User: The target is a DUF4375 domain-containing protein from Bacteroidota.

Target sequence: MKLENNWKNKSLENLEKDVWSESEYSSHLVTTCHKLRKKQLKDFDIEDLRIMIGQNIGLNYLIPLAVEELKQNILAEGDFYEGDLLKSVLTSEADYWKKEKENWSLVVNLFKEKRDELDYNHKELFDSFKDFEKING

Starting minibinder: RRVFTASVRKDAEEGGVPRIVSLDGDSEVAAAMRAAVAAARGLPLDDAMHEMKKILEEETGMKVKLPPTLEVDEDGKPYYLINVTLIEKEN

Computed backbone of the complex, before any changes:
Amino acid sequence: MKLENNWKNKSLENLEKDVWSESEYSSHLVTTCHKLRKKQLKDFDIEDLRIMIGQNIGLNYLIPLAVEELKQNILAEGDFYEGDLLKSVLTSEADYWKKEKENWSLVVNLFKEKRDELDYNHKELFDSFKDFEKING
Amino acid sequence: RRVFTASVRKDAEEGGVPRIVSLDGDSEVAAAMRAAVAAARGLPLDDAMHEMKKILEEETGMKVKLPPTLEVDEDGKPYYLINVTLIEKEN
């Protein structure tokens, strides 16, 4: 997918041309996702990426941002645990990765390159990677 | 520095009720864990983890990690095991 100029200065709502209607029920997750629809992408932190990617929201824009974070630290941590960003990426919707094979290859290669930074405490990441690799393998 | 561990089981089906299945902690940690699990009742996984982390940190002042693992019981039903670690903060 080609990204428009200055795309990081825009929100998902703007980039996707999709304004969500208000929800009468507002769990923390739902409220946060609605808020993040309006946030400029350049201001997303690791937790913002974790939560939205975990909900398969905005993958065309948020996966490139998550890959930037994972290159710096494969165990980038949002609110819950070491590697929770990577977990969200590896378990995100397969149809995205089937269409974006270049990004899929980047993540596969990054995981293999950084493997020595992972240990037995990250078993779930290895298990998720097995399924992720099969998407296009 | 003190480190405590606990495990919380939550069936993967909608509305699965979380419950403590193991706890290695003192009475303060045990009370906080019960409060956290009670507050997470009826919530989907991400919201349950958010509420549990919030309450555990508020009640104990400790750093909290909550990695979930997806498990399958003997009947083939999926459940989450939330592996809680509470770590005493440095001065």

All structures and binding outcomes here are predicted, and none is measured.

Can you tell me whether D47Y damages the binder's interface with the target?

Advisor: Yes, binding likely suffers greatly. D47, on the binder's second helix, hydrogen-bonds to target S27 and the backbone of H28 and L29, and packs against L29. With tyrosine, the binder has no reliable placement, suggesting that this site needs a small hydrogen-bond acceptor.

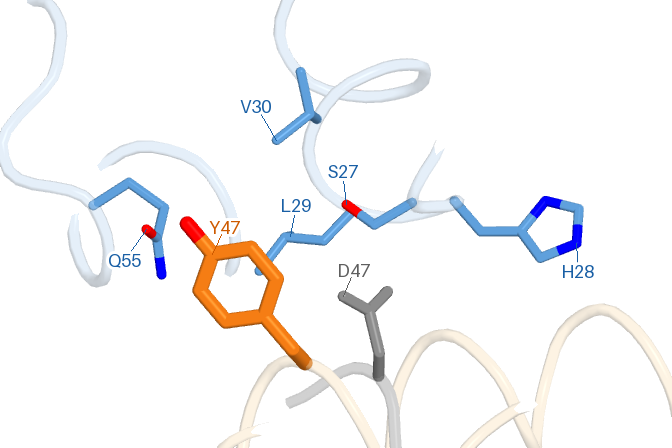
D47Y, with the old side chain gray, the new one orange and target residues, including S27, H28 and L29, blue. Only one of the repeated predictions is pictured each time, with dashes for its possible hydrogen bonds; some don't hold up in repeat predictions, and the text doesn't count them.

User: Explain what H50L with L70K does to binding.

Advisor: The pair is predicted to impair it severely. Binder H50, on the second helix, rests against target H28, while L70, on the third strand, grazes target E124. The variant has no dependable binding mode, and this design cannot separate the two effects.

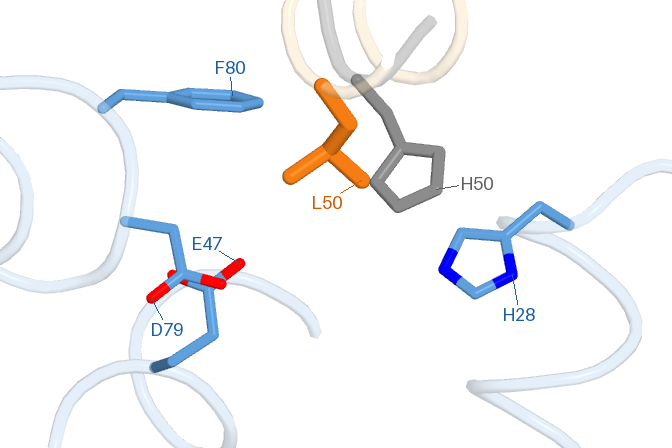
H50L with target H28, E47, D79 and F80.

User: Is M49L likely to make the binder stickier?

Advisor: No, likely far less sticky. M49, on the second helix, lies against target F80, and the leucine variant fails to dock convincingly. Both residues are hydrophobic, so the ring may need methionine's flexible, unbranched shape.

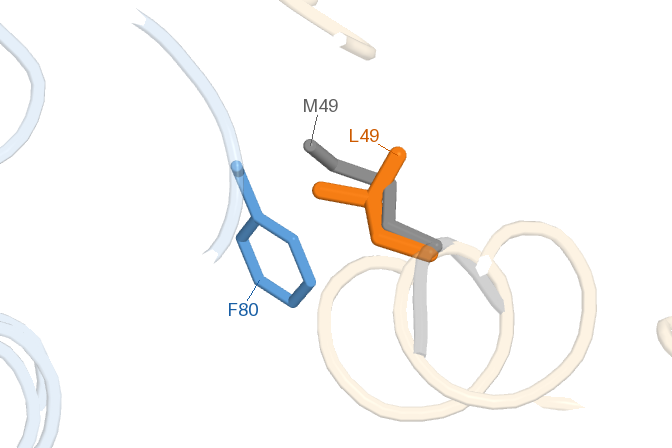
M49L with target F80.

User: Identify the impact of P67K on binding strength.

Advisor: Predicted strength increases. On the third strand, proline packs against target Y81. Lysine keeps that contact, hydrogen-bonds to the target's N121 backbone, and adds packing and a salt bridge with E124. Its reach and charge probably explain the gain. Binder L66 also gains packing against target F80, while T69 loses its contact with target E124. This design becomes the parent sequence.

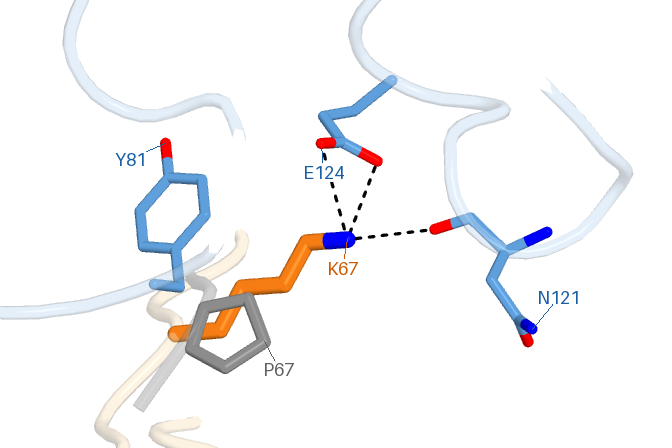
P67K with target Y81, N121 and E124.

User: If L66F were adopted, would it be worth keeping?

Advisor: No, predicted binding declines sharply. Both residues pack against target F80 and share a backbone hydrogen bond with it, but binder K53 loses its own F80 packing. The larger ring may crowd that spot.

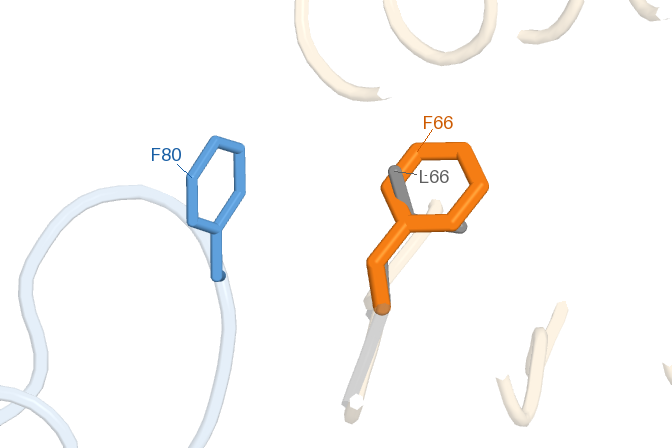
L66F with target F80.

User: Is the H50Y variant predicted to bind more strongly?

Advisor: No, it is predicted to bind far more weakly. Tyrosine retains histidine's contact with target H28, reaches L29 and I51, and hydrogen-bonds to T32. However, the binder shifts: its D46 loses target L29 and R50, and its D47 loses target S27. The new contacts apparently cost more than they provide.

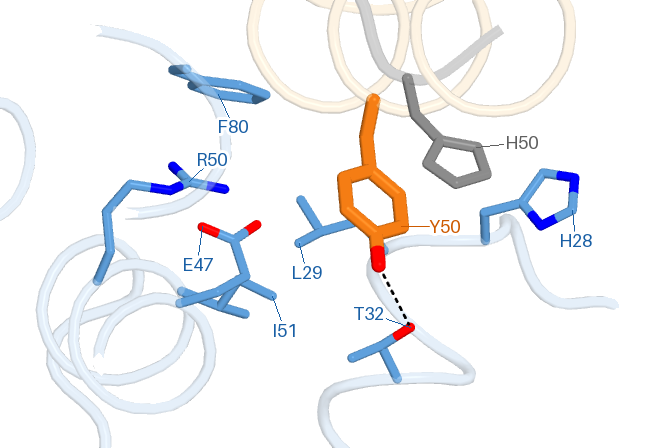
H50Y with target residues including H28, L29, T32 and I51.

User: Does K67F damage the interface?

Advisor: Yes, binding likely suffers. Phenylalanine still packs against target Y81 and E124 but cannot form lysine's salt bridge or hydrogen bond, which probably accounts for the decline. Binder D46 also loses contact with target L29.

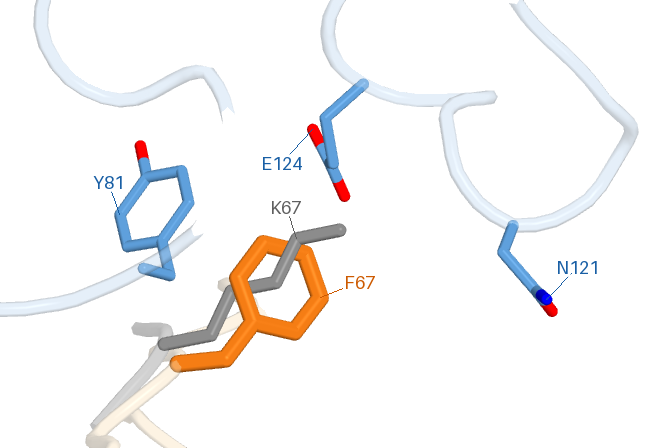
K67F with target Y81, N121 and E124.

User: What do M49Y and K67Y together do to binding?

Advisor: They are expected to impair it badly, and no credible complex emerges. Bulky rings replace both the methionine against target F80 and the lysine paired with target E124, so either or both could be responsible.

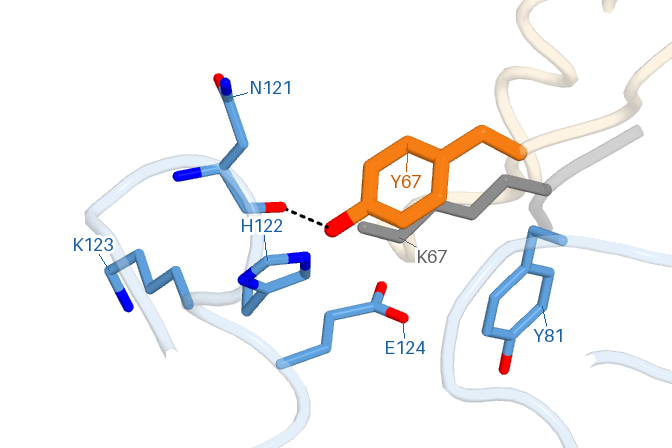
K67Y with target residues including Y81, N121 and E124.

User: Is E28D with T69I likely to make the binder stickier?

Advisor: Yes, likely stickier. Binder position 28, on the first helix, makes no lasting target contact with either side chain. On the third strand, I69 just brushes target E124, where T69 has no steady contact. These contacts do not explain the gain, and neither substitution can be credited alone. Both join P67K in the parent sequence.

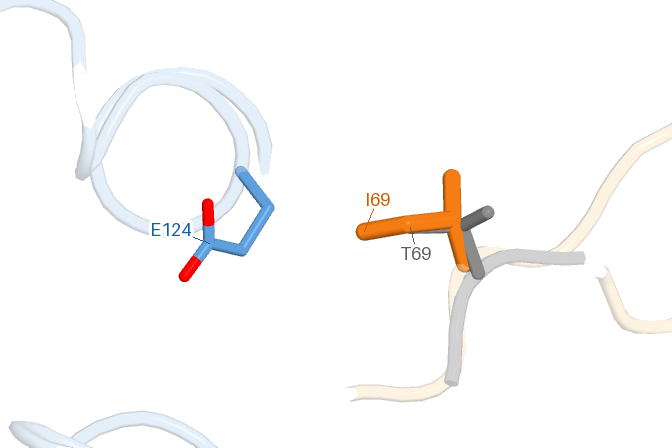
T69I with target E124.

User: How does K67A affect binding strength?

Advisor: Modelled strength decreases steeply. Alanine still touches target Y81 but loses N121 and E124, supporting the idea that lysine's long, charged side chain matters here.

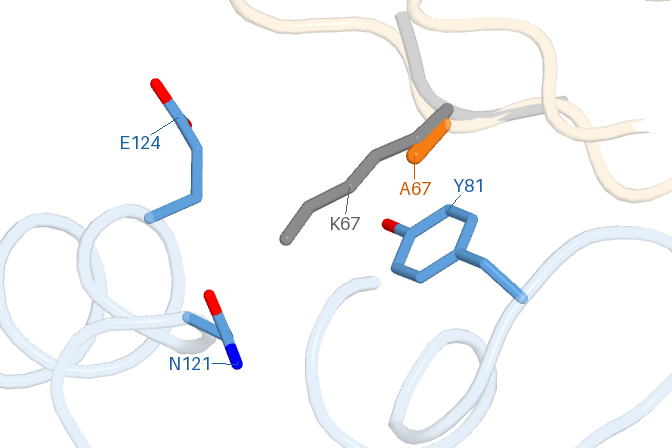
K67A with target Y81, N121 and E124.

User: Would L66M be worth keeping?

Advisor: Not especially; predicted binding barely changes, so L66 stays. Methionine preserves the backbone hydrogen bond with target F80 but loses leucine's packing there, which seems dispensable.

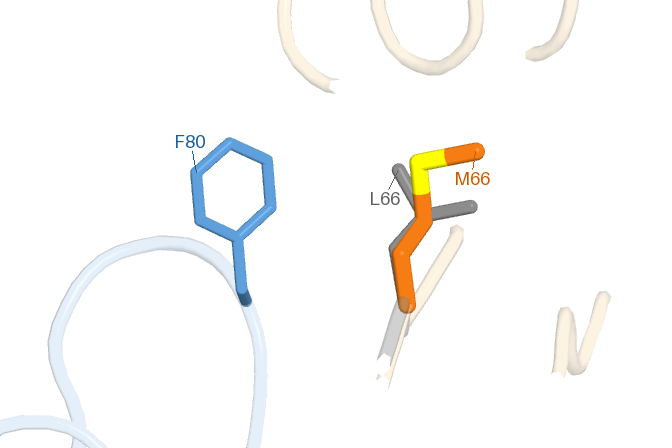
L66M with target F80.

User: Is the V64N variant predicted to bind more strongly?

Advisor: No, the prediction is comparable, and the parent sequence stands. V64, on the third strand, only skims target D79, and asparagine makes no persistent contact. Binder L66 loses its packing against target F80, again at little apparent cost.

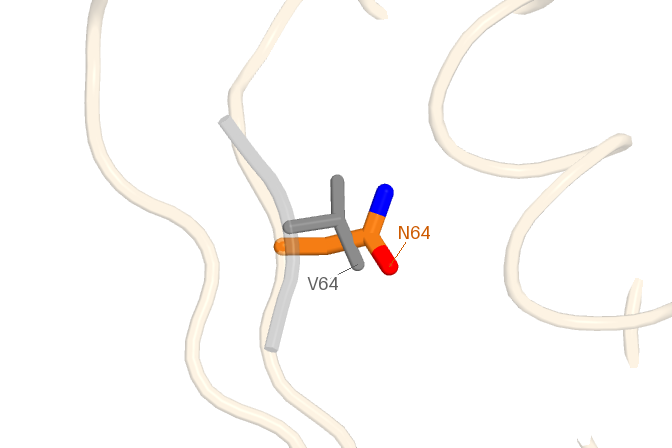
V64N, with no target residue close enough to be drawn.

User: Can you tell me whether K65V with L66F damages the interface?

Advisor: Yes, binding likely suffers heavily, and the binder's placement becomes uncertain. Valine cannot make K65's salt bridge from the third strand to target E77. Since L66F, beside target F80, is already harmful alone, the cost of K65V is unclear.

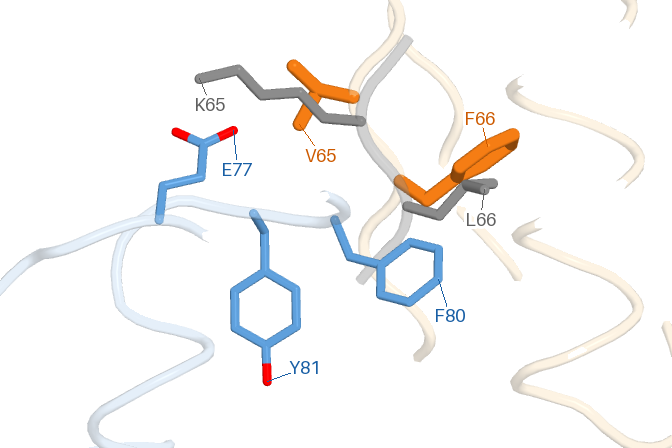
K65V and L66F with target E77, F80 and Y81.

User: Explain what D47M with K67F does to binding.

Advisor: It is predicted to impair binding severely, leaving no trustworthy arrangement. The binder gives up both the aspartate bonded to the target's H28 and L29 backbone and the lysine bonded to N121 and E124. Given the earlier single substitutions at these positions, both losses plausibly contribute.

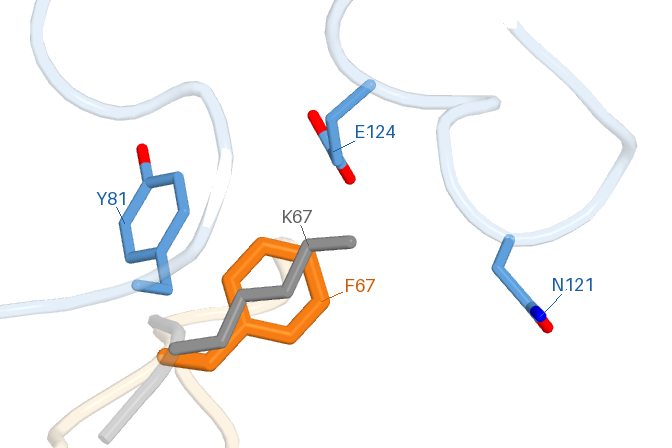
K67F with target Y81, N121 and E124.

User: Is H50L alone likely to make the binder stickier?

Advisor: No, likely much less sticky. Even without L70K, the binder cannot be placed reliably. With leucine and tyrosine both faring poorly, histidine's compact, polar ring seems especially suited to lying against target H28.

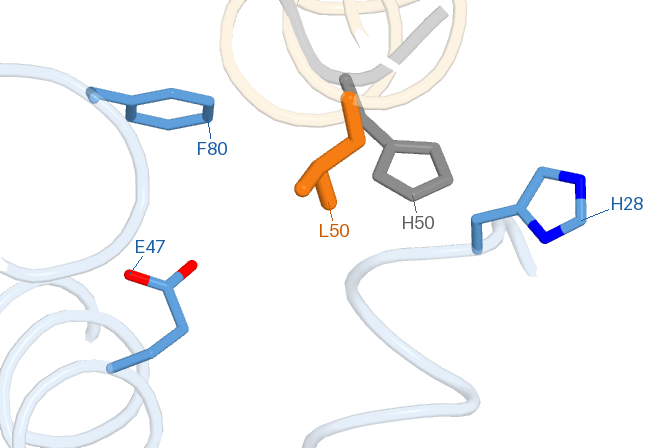
H50L with target H28, E47 and F80.

User: Identify the impact of D46Y with K53N on binding strength.

Advisor: Computed strength drops greatly, with no convincing bound structure. On the parent sequence's second helix, D46 touches target L29 and forms a salt bridge with R50. Binder K53 packs against target D79 and F80 and hydrogen-bonds to the D79 backbone. Losing either set of contacts could explain the drop.

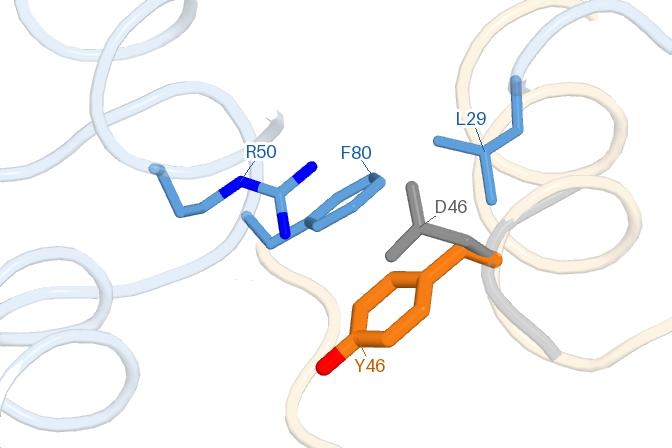
D46Y laid onto the parent sequence's pose, with target L29, R50 and F80.

User: If M49I and K67Y were adopted, would they be worth keeping?

Advisor: No, predicted binding declines sharply, and no clear docking position remains. Branched isoleucine may fit target F80 poorly, as leucine seems to, while tyrosine lacks lysine's charge for target E124. Their separate contributions are unknown.

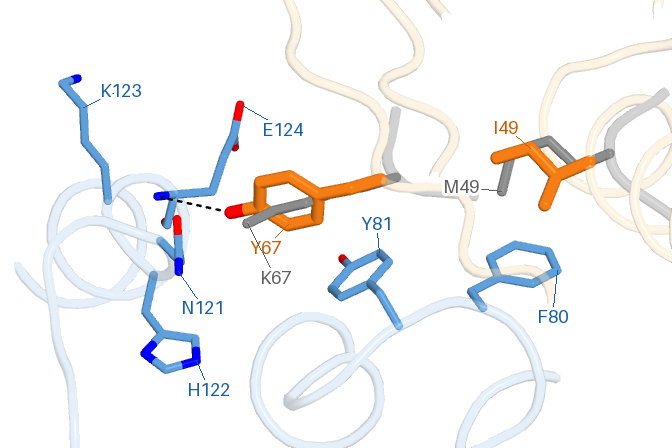
M49I and K67Y with target residues including F80, Y81, N121 and E124.

User: Is the D46E variant predicted to bind more strongly?

Advisor: Yes, stronger binding is predicted, and D46E enters the parent sequence. Glutamate keeps aspartate's packing against target L29 and salt bridge with R50, although it approaches the like-charged target E47. Its extra length may improve the salt bridge's geometry, but the contacts alone do not show why it helps.

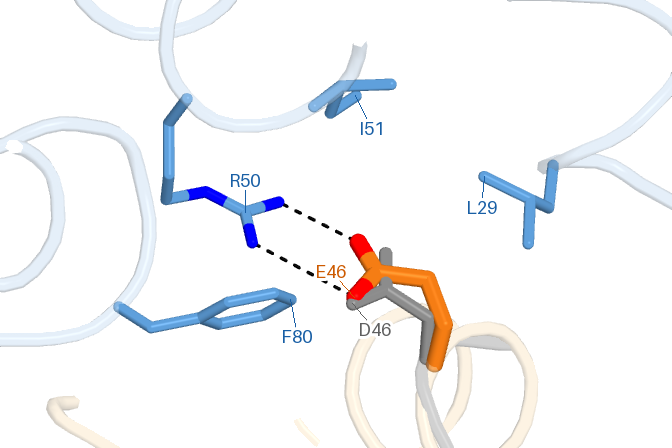
D46E with target L29, R50, I51 and F80.

User: Which design is best overall, and what does this target want from a binder?

Advisor: The best carries E28D, D46E, P67K and T69I. It is predicted to bind far better than the starting design, with a confidently modelled interface.

Final sequence: RRVFTASVRKDAEEGGVPRIVSLDGDSDVAAAMRAAVAAARGLPLEDAMHEMKKILEEETGMKVKLKPILEVDEDGKPYYLINVTLIEKEN

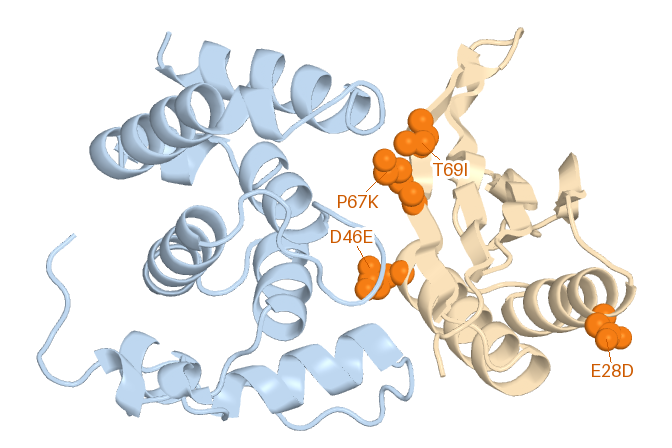
The final complex, with the target pale blue, the binder pale orange and the substituted side chains as orange spheres.

The predictions favor an interface carried by the binder's second helix and third strand. On the helix, they favor an acid at 46, preferably glutamate, for target R50, and aspartate at 47 for the target's H28 and L29 backbone. Flexible M49 suits target F80, while compact H50 packs against target H28 and, in the final design, hydrogen-bonds to it.

On the strand, they favor leucine or methionine at 66, whose backbone bonds to target F80, and lysine at 67 to reach target Y81, N121 and E124. Binder K53, K65 and P68 contact target D79, E77 and Y81 respectively, though none is tested alone.

The predictions argue against aromatic replacements at 47, 50, 66 and 67, branching at 49, leucine at 50 and removing the charge at 67.